Mutating an antibody against an anti-sigma factor antagonist

The target is an anti-sigma factor antagonist from the PVC group of bacteria, possibly a single domain of the protein: MKIEVRNESGVAIIKPDGRMDFNALSEFTGALNRSIQEGANKILIDFSSLEYMSSAGIRALMEGMKRLEPRHGVMAFCDLHPQIKELFEVVQLNKIFPIYSSEFEALDALMS

The starting antibody Fv, with heavy and light chains each numbered sequentially, is: VH: EVQLVESGGGLVQPKGSLKLSCAASGFDFSRFGMNWVRQAPGKGLEWVARITKKILPVVTYYADSVKDRFTISRDDSQSMLYLQMNNLKTEDTAMYYCVRQLFAYWGQGTSVTVSS VL: DIQMTQSPASLSASVGETVTITCRASGNIGNDLAWFQQKQGKSPQLLVYNADKLFDGVPSRFSGSGSGTQYSLKINSLQPEDFGSYYCQHMYGGKATFGGGTKLEIK

In silico complex, binder last:
């Protein structure tokens, strides 16, 4: 799995590409934690190229959210494939995290 | 579908006042900052004013050319954006556009003519 | 304040040609730059945001590039519907600034 990290309009964008299996989860968690450690308060996770996510992946997202809470940070998602969107709905992550149809819509909404 | 519809333009004399309105629909208006942009006939685009989304406190920004004469405001309960224009000058003659935060969504504009 | 200098002010080209429009900032703008198209009598339309990101629905013959103080919009294989005016734009300090515009005329 490849992970792109960039900053756009005051938002840290993390884009995993491929499948979030055991090895890829460590890389994703590392990228997420580095962005938070570097002071990111607005994190957008672009799932446009994410094909699969396990329960371990879900736990990593919840852990990242808990790290942002003391700083009043936001973790949001965009471009979920239908199967990932269904997973979010089944486990009710769509009630916890903002989900947008595109990177642009997320950036537009996350700006102050 | 995001829609922005401006109204309140017209003909006004110099030193007069006019209030523009923008009705927003198709999105949660309260979650977005908003802009006014104008274009004089045959000229380029000029950003006029911005208002942030409802945070405490709401912040407003103005171009130097309109500062202290124009006031941007919003009513989130009615999904309305406003531009109060006072002490109007002939150089304020333009098409005025209501524009959402990152400039992807524009209204059709309302025409303001300041002339004796 | 950052000033945006756009060039050329006007440009004529034939259908099928490739054209490039440039925008120069008076200081580093960190890729916070957008490109807009405005056809005669219409509202502006976003083409490119954050220097090189193509807005949804914009044809792939449009592309943005640049960094630091110099940015470009490229239109490959120019089509008749591409004539009009083009503007760059930068957002800073809660404000925005547009370039002076480029009028693109089809020969």
């Amino acid at each position: 799995m490849k992970i792109e990290v960039r900053n756009e309009s005051g938002v840290a964008i993390i884009k995993p590409d491929g499948r979030m299996d055991f090895n890829a989860l460590s890389e994703f968690t590392g990228a997420l934690n580095r962005s938070i450690q570097e002071g990111a308060n607005k994190i957008l996770i672009d799932f446009s190229s994410l094909e699969y996510m396990s329960s371990a992946g879900i736990r990593a997202l919840m852990e990242g959210m808990k790290r942002l809470e003391p700083r009043h940070g936001v973790m949001a998602f965009c471009d979920l494939h239908p199967q990932i969107k269904e997973l979010f709905e089944v486990v009710q992550l769509n009630k916890i995290f903002p989900i947008y149809s595109s990177e642009f819509e997320a950036l537009d909404a996350l700006m102050s | 579908e995001v829609q922005l519809v401006e109204s309140g333009g017209g003909l006004v004399q110099p030193k007069g006042s006019l209030k523009l309105s923008c009705a927003a629909s198709g999105f949660d208006f309260s979650r977005f900052g908003m802009n006014w942009v104008r274009q004089a006939p045959g000229k380029g685009l000029e950003w006029v004013a911005r208002i942030t989304k409802k945070i405490l406190p709401v912040v407003t920004y103005y171009a130097d050319s309109v500062k202290d004469r124009f006031t941007i405001s919003r009513d989130d309960s009615q999904s309305m954006l406003y531009l109060q224009m006072n002490n109007l000058k002939t150089e304020d003659t333009a098409m005025y556009y209501c524009v959402r935060q990152l400039f992807a969504y524009w209204g059709q504009g309302t025409s303001v003519t300041v002339s004796s | 304040d950052i000033q945006m200098t756009q060039s050329p002010a006007s440009l004529s080209a034939s259908v099928g040609e490739t054209v490039t429009i440039t925008c120069r900032a008076s200081g580093n703008i960190g890729n916070d730059l957008a490109w807009f198209q405005q056809k005669q009598g219409k509202s502006p339309q976003l083409l490119v945001y954050n220097a090189d990101k193509l807005f949804d629905g914009v044809p792939s013959r449009f592309s943005g590039s640049g960094s630091g103080t110099q940015y470009s919009l490229k239109i490959n294989s120019l089509q008749p519907e591409d004539f009009g005016s083009y503007y760059c734009q930068h957002m800073y300090g809660g404000k925005a600034t547009f370039g002076g515009g480029t009028k693109l005329e089809i020969k």

All structures and binding effects here are predicted by computation, not measured in a laboratory.

The first variant combines heavy Q101G in CDR-H3 with light K53R in CDR-L2, and it scores above the starting design. Heavy glycine gives up the glutamine's hydrogen bonds to the target's D108 and M111 backbone, while heavy G33 gains a bond to the target's S112. The longer light arginine trades a salt bridge with the target's E8 for one with E103, though it stays near the like-charged R6. Either mutation could be responsible, and both enter the incumbent.

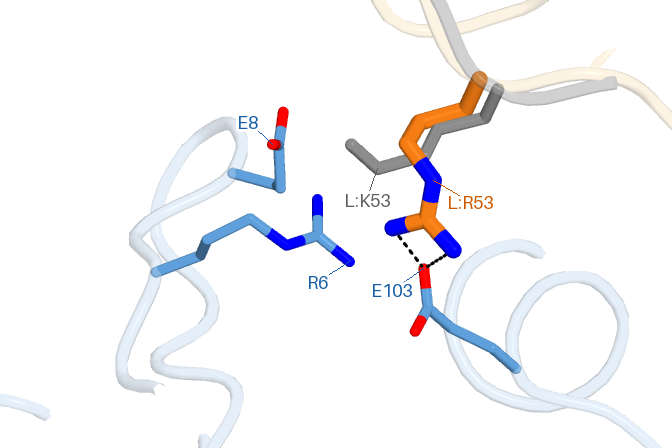
Light K53R near the target's R6, E8 and E103, with the old side chain gray, the new one orange and target residues blue. Only one of the repeated predictions is pictured each time, with dashes for its possible hydrogen bonds; only those that persist from model to model count as bonds in the text.

Heavy K53S and light D32R come next, and the modelled interface improves. The heavy serine, in CDR-H2, keeps a backbone hydrogen bond with the target's S112 but loses the lysine's bond to A109. In CDR-L1, the aspartate only grazed the target's S9, whereas arginine hydrogen-bonds to it, so extra reach may help. Heavy R31 and I55 also gain contacts with the target's P98 and V74. Both mutations are kept.

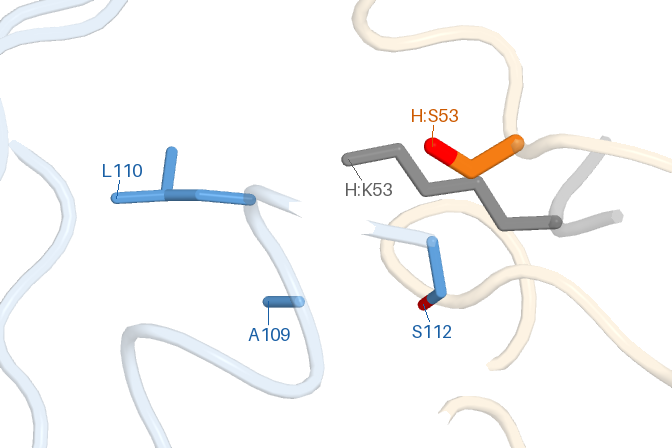
Heavy K53S with the target's A109, L110 and S112.

Adding heavy L56F, heavy L102M and light N31D is predicted to boost binding. The contacts do not show why. Heavy position 56 still rests against the target's K42, and light position 31 has no lasting contact either way. Heavy M102, like the leucine, nestles among the target's F104, L107, D108 and M111 and bonds to D108 through its backbone. Flexible methionine may fit this largely greasy patch better, but its effect is not isolated. All three join the incumbent.

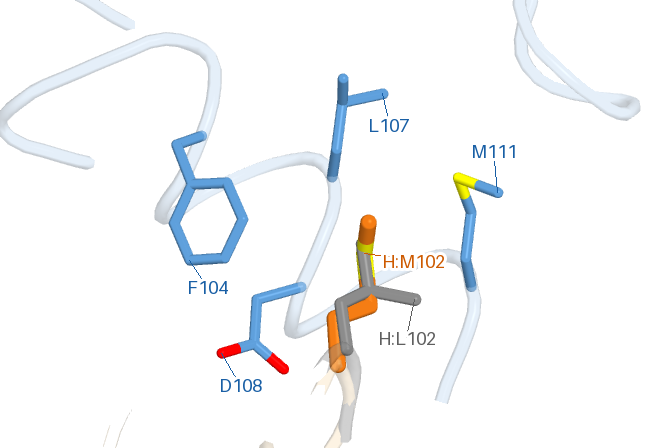
Heavy L102M among the target's F104, L107, D108 and M111.

A variant with heavy G33Y, heavy F56D and light N50V ranks lower than the incumbent. Heavy D56 forms a salt bridge with the target's K42, and heavy Y33 lies against M111 and S112. However, the glycine's backbone bond to the target's S112 disappears, and light valine cannot make the asparagine's hydrogen bond to E8. The new contacts apparently fail to repay these losses.

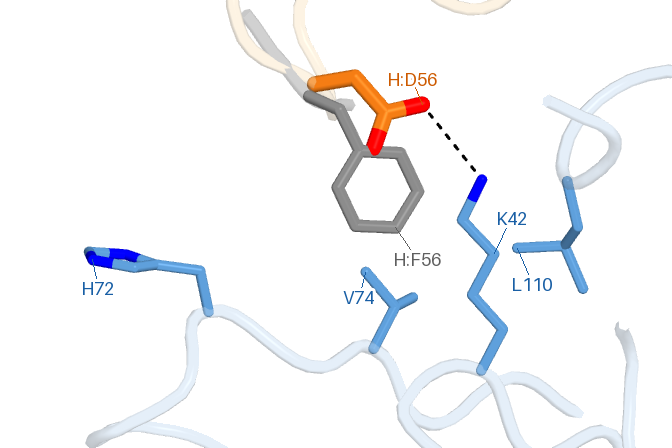
Heavy F56D with the target's K42, H72, V74 and L110.

Heavy G33L with light Y49F also scores below the incumbent. Light position 49, in the framework, stays against the target's F104 without its hydroxyl. Heavy leucine repeats what tyrosine did: it touches the target's M111 and S112, the backbone bond goes, and heavy I55 leaves A109. A side chain here may obstruct the close approach that glycine allows.

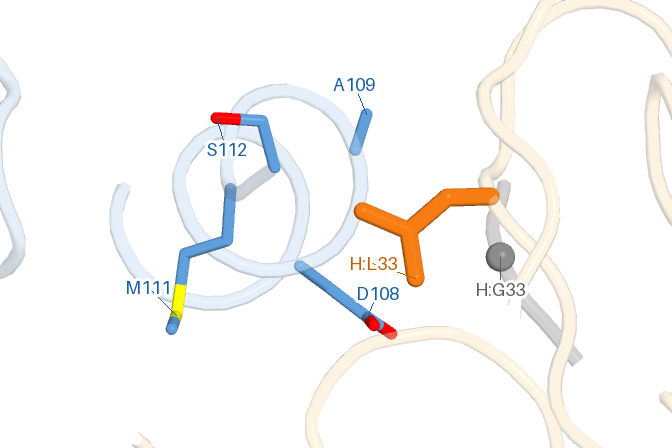
Heavy G33L beside the target's D108, A109, M111 and S112.

With heavy F32D, heavy T52P and light R53F, the modelled interface deteriorates sharply. No reliable binding arrangement emerges, so only the old contacts offer clues. Heavy F32 lay against the target's D108 and A109, where aspartate would bring like charges together. Light R53 bridged to the target's E8 and E103 in the incumbent, which phenylalanine cannot do. Heavy T52 made little contact, though proline could distort its loop.

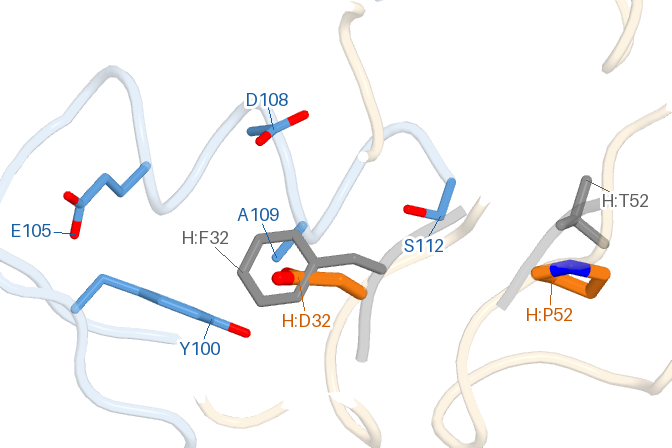
Heavy F32D and T52P with the target's Y100, E105, D108, A109 and S112.

The combination of heavy F32Y, light Y49V and light D56S ranks far lower than the incumbent. Heavy tyrosine keeps the ring's contacts and adds a hydrogen bond to the target's E105. Light position 56 loses only a glancing contact with the target's S102. Light V49, however, scarcely reaches the target's F104, making the lost ring the likeliest cause.

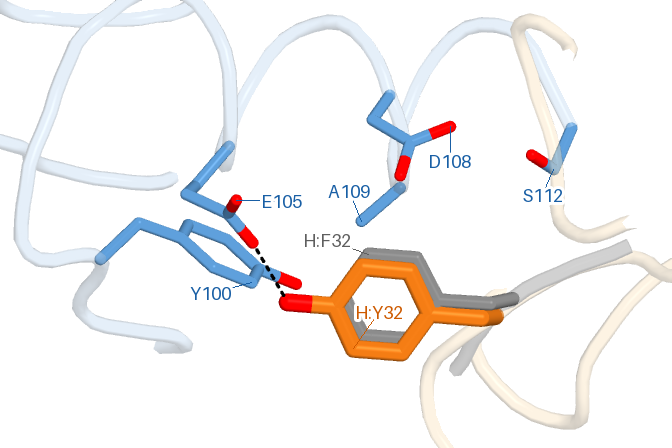
Heavy F32Y with the target's Y100, E105, D108, A109 and S112.

Light R32Y together with light Y49E is predicted to diminish binding greatly, and the complex cannot be placed with confidence. The arginine had lain against the target's S9 and M111, and the tyrosine against F104. Glutamate would put a charge beside that hydrophobic ring and near the target's acidic E103, a plausible mismatch, though either mutation may contribute.

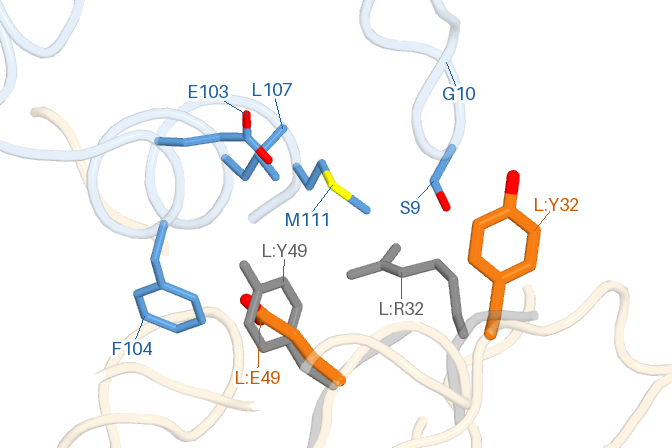
Light R32Y and Y49E, overlaid on the incumbent's pose, with the target's S9, G10, E103, F104, L107 and M111.

Pairing heavy G33A with light Y49S gives a variant that scores below the incumbent. Even with a side chain as small as alanine's, the backbone bond to the target's S112 and the heavy I55 contact with A109 are lost. Light serine, like valine, is too short to cover the target's F104.

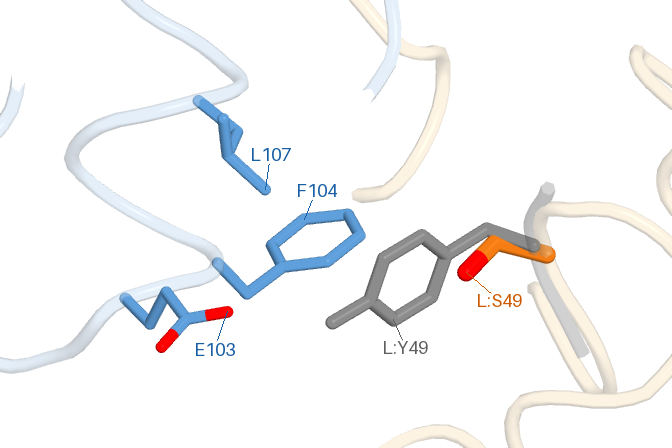
Light Y49S near the target's E103, F104 and L107.

The modelled interface deteriorates with heavy F32W, light N50S and light D56E. Tryptophan extends to the target's Y100 and hydrogen-bonds to D108, while light E56 finds no partner. Light S50 loses the bond to the target's E8. Light D31 now bonds to the target's S9 but also sits close to E8, so a lost bond and charge repulsion may outweigh the gains.

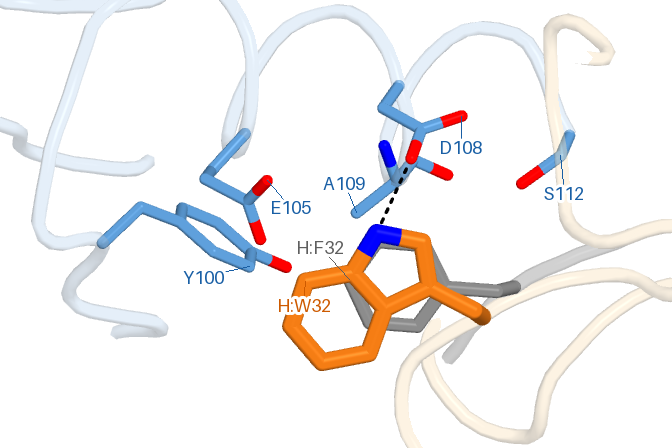
Heavy F32W with the target's Y100, E105, D108, A109 and S112.

Heavy T52Q plus heavy A104Y scores far below the incumbent. Glutamine gains a hydrogen bond to the target's S112 backbone, tyrosine touches the target's F104 as alanine did, and heavy I55 loses A109. These contacts do not explain so large a drop. One possibility is that the bulky tyrosine crowds a site already surrounded by antibody side chains.

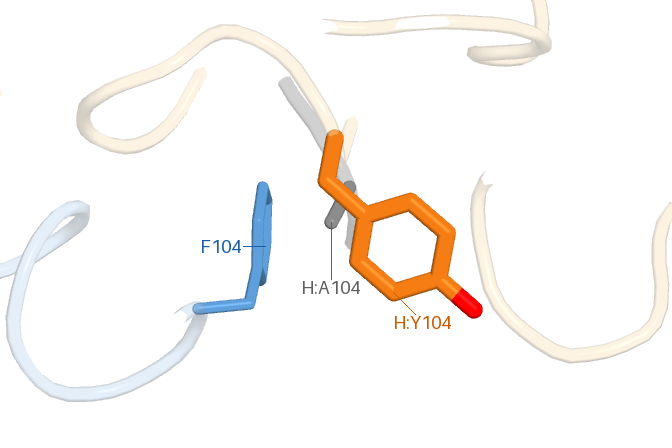
Heavy A104Y beside the target's F104.

A variant carrying heavy R31L, heavy R100N and light D56N ranks much lower. Heavy position 31 shifts from the target's P98 to Y100, and light N56 makes no lasting contact. Heavy R100 had formed salt bridges with the target's E105 and D108, whereas neutral asparagine manages only a hydrogen bond to D108. Heavy M102 also loses the target's M111. Removing the positive charge from this acidic helix face is probably the main cost.

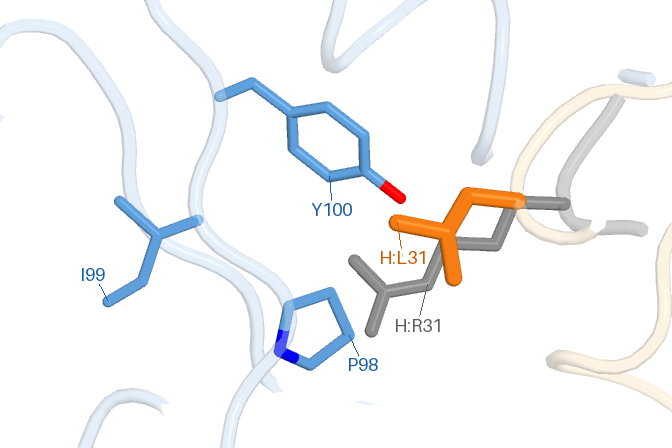
Heavy R31L near the target's P98, I99 and Y100.

Introducing heavy M102T and light N50Y is predicted to diminish binding. Threonine adds a hydrogen bond to the target's D108 and still touches M111, but no longer reaches F104 or L107. Light tyrosine exchanges the bond to the target's E8 for contact with M111. A short polar residue seems a poor filler for the patch that methionine covers.

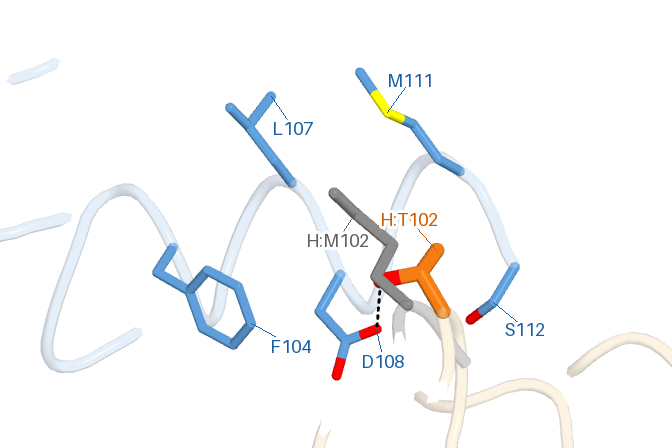
Heavy M102T among the target's F104, L107, D108, M111 and S112.

Light Y49Q with light D56W brings a steep deterioration of the modelled interface. The tryptophan does not engage the target. Glutamine still touches the target's F104, but light L46 loses that residue, and heavy M102 loses both F104 and L107. This suggests that the tyrosine helps hold a whole hydrophobic cluster in place.

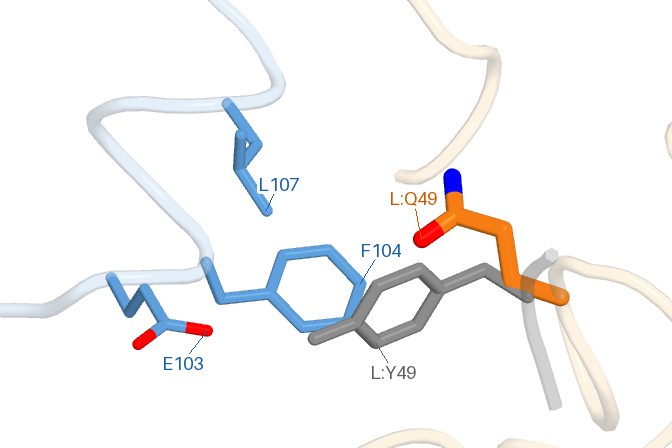
Light Y49Q near the target's E103, F104 and L107.

Heavy F32L, heavy I55R and light R53T together score below the incumbent. Leucine preserves the contacts with the target's D108 and A109, but heavy R55 loses the isoleucine's hold on A109, and heavy R31 leaves P98. Light threonine gives up both salt bridges, to the target's E8 and E103. Those bridges seem worth the nearby positive charge of the target's R6.

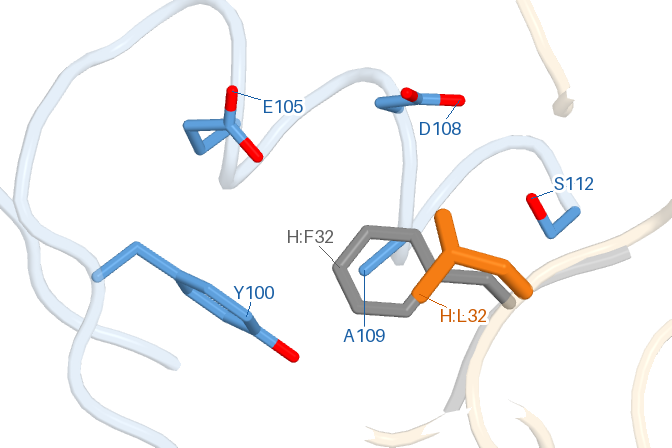
Heavy F32L with the target's Y100, E105, D108, A109 and S112.

Light N50Y returns alongside light F55V, and the variant ranks lower than the incumbent. Here the tyrosine bonds to the target's E8 backbone and spreads over E8, S9, L107 and M111. Valine, however, loses the phenylalanine's contact with the target's F104, and heavy I55 again leaves A109. Broader contact at the edge apparently does not make up for uncovering the hydrophobic center.

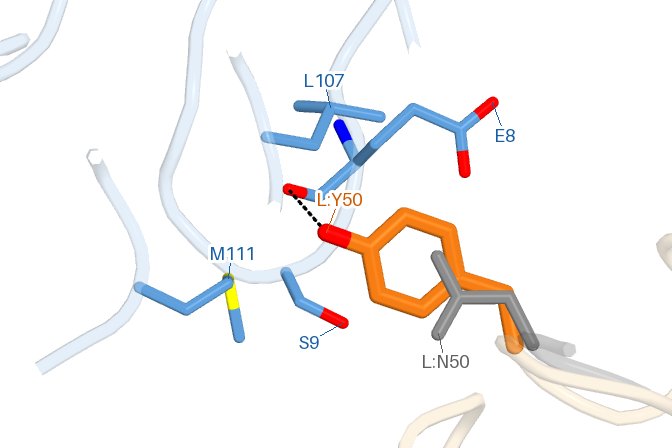
Light N50Y with the target's E8, S9, L107 and M111.

The best design overall is the third variant, carrying heavy K53S, L56F, Q101G and L102M with light N31D, D32R and K53R. It scores far above the starting design, and its predicted interface is moderately confident.

Its sequence is: VH: EVQLVESGGGLVQPKGSLKLSCAASGFDFSRFGMNWVRQAPGKGLEWVARITSKIFPVVTYYADSVKDRFTISRDDSQSMLYLQMNNLKTEDTAMYYCVRGMFAYWGQGTSVTVSS VL: DIQMTQSPASLSASVGETVTITCRASGNIGDRLAWFQQKQGKSPQLLVYNADRLFDGVPSRFSGSGSGTQYSLKINSLQPEDFGSYYCQHMYGGKATFGGGTKLEIK

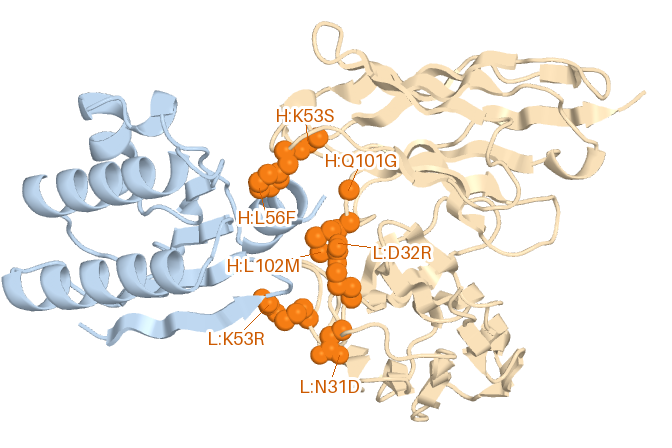
The final complex, with the target pale blue, the antibody pale orange and side chains that differ from the start as orange spheres.

The predictions favor an antibody that encloses the target's F104, L107 and M111 in hydrophobic side chains. Heavy M102 spans all three, while light L46, Y49 and F55 and the small heavy A104 surround F104. Around this core they favor arginine at heavy 100 for the target's E105 and D108, and at light 53 for E8 and E103. Light N50 and heavy Y105 supply hydrogen bonds to the target's E8 and E105, and light R32 reaches S9 and M111. Near the target's C-terminus, the preferred residues are heavy F32 and I55 against A109, and glycine at heavy 33 for its backbone bond to S112.

Because the mutations came in groups, each preference is an inference. The predictions disfavor shortening the side chains around the target's F104 or making them polar, removing the arginines that face its acidic residues, and adding bulk at heavy 33 or 104. They also caution against accepting a new hydrogen bond or salt bridge at the expense of these established contacts.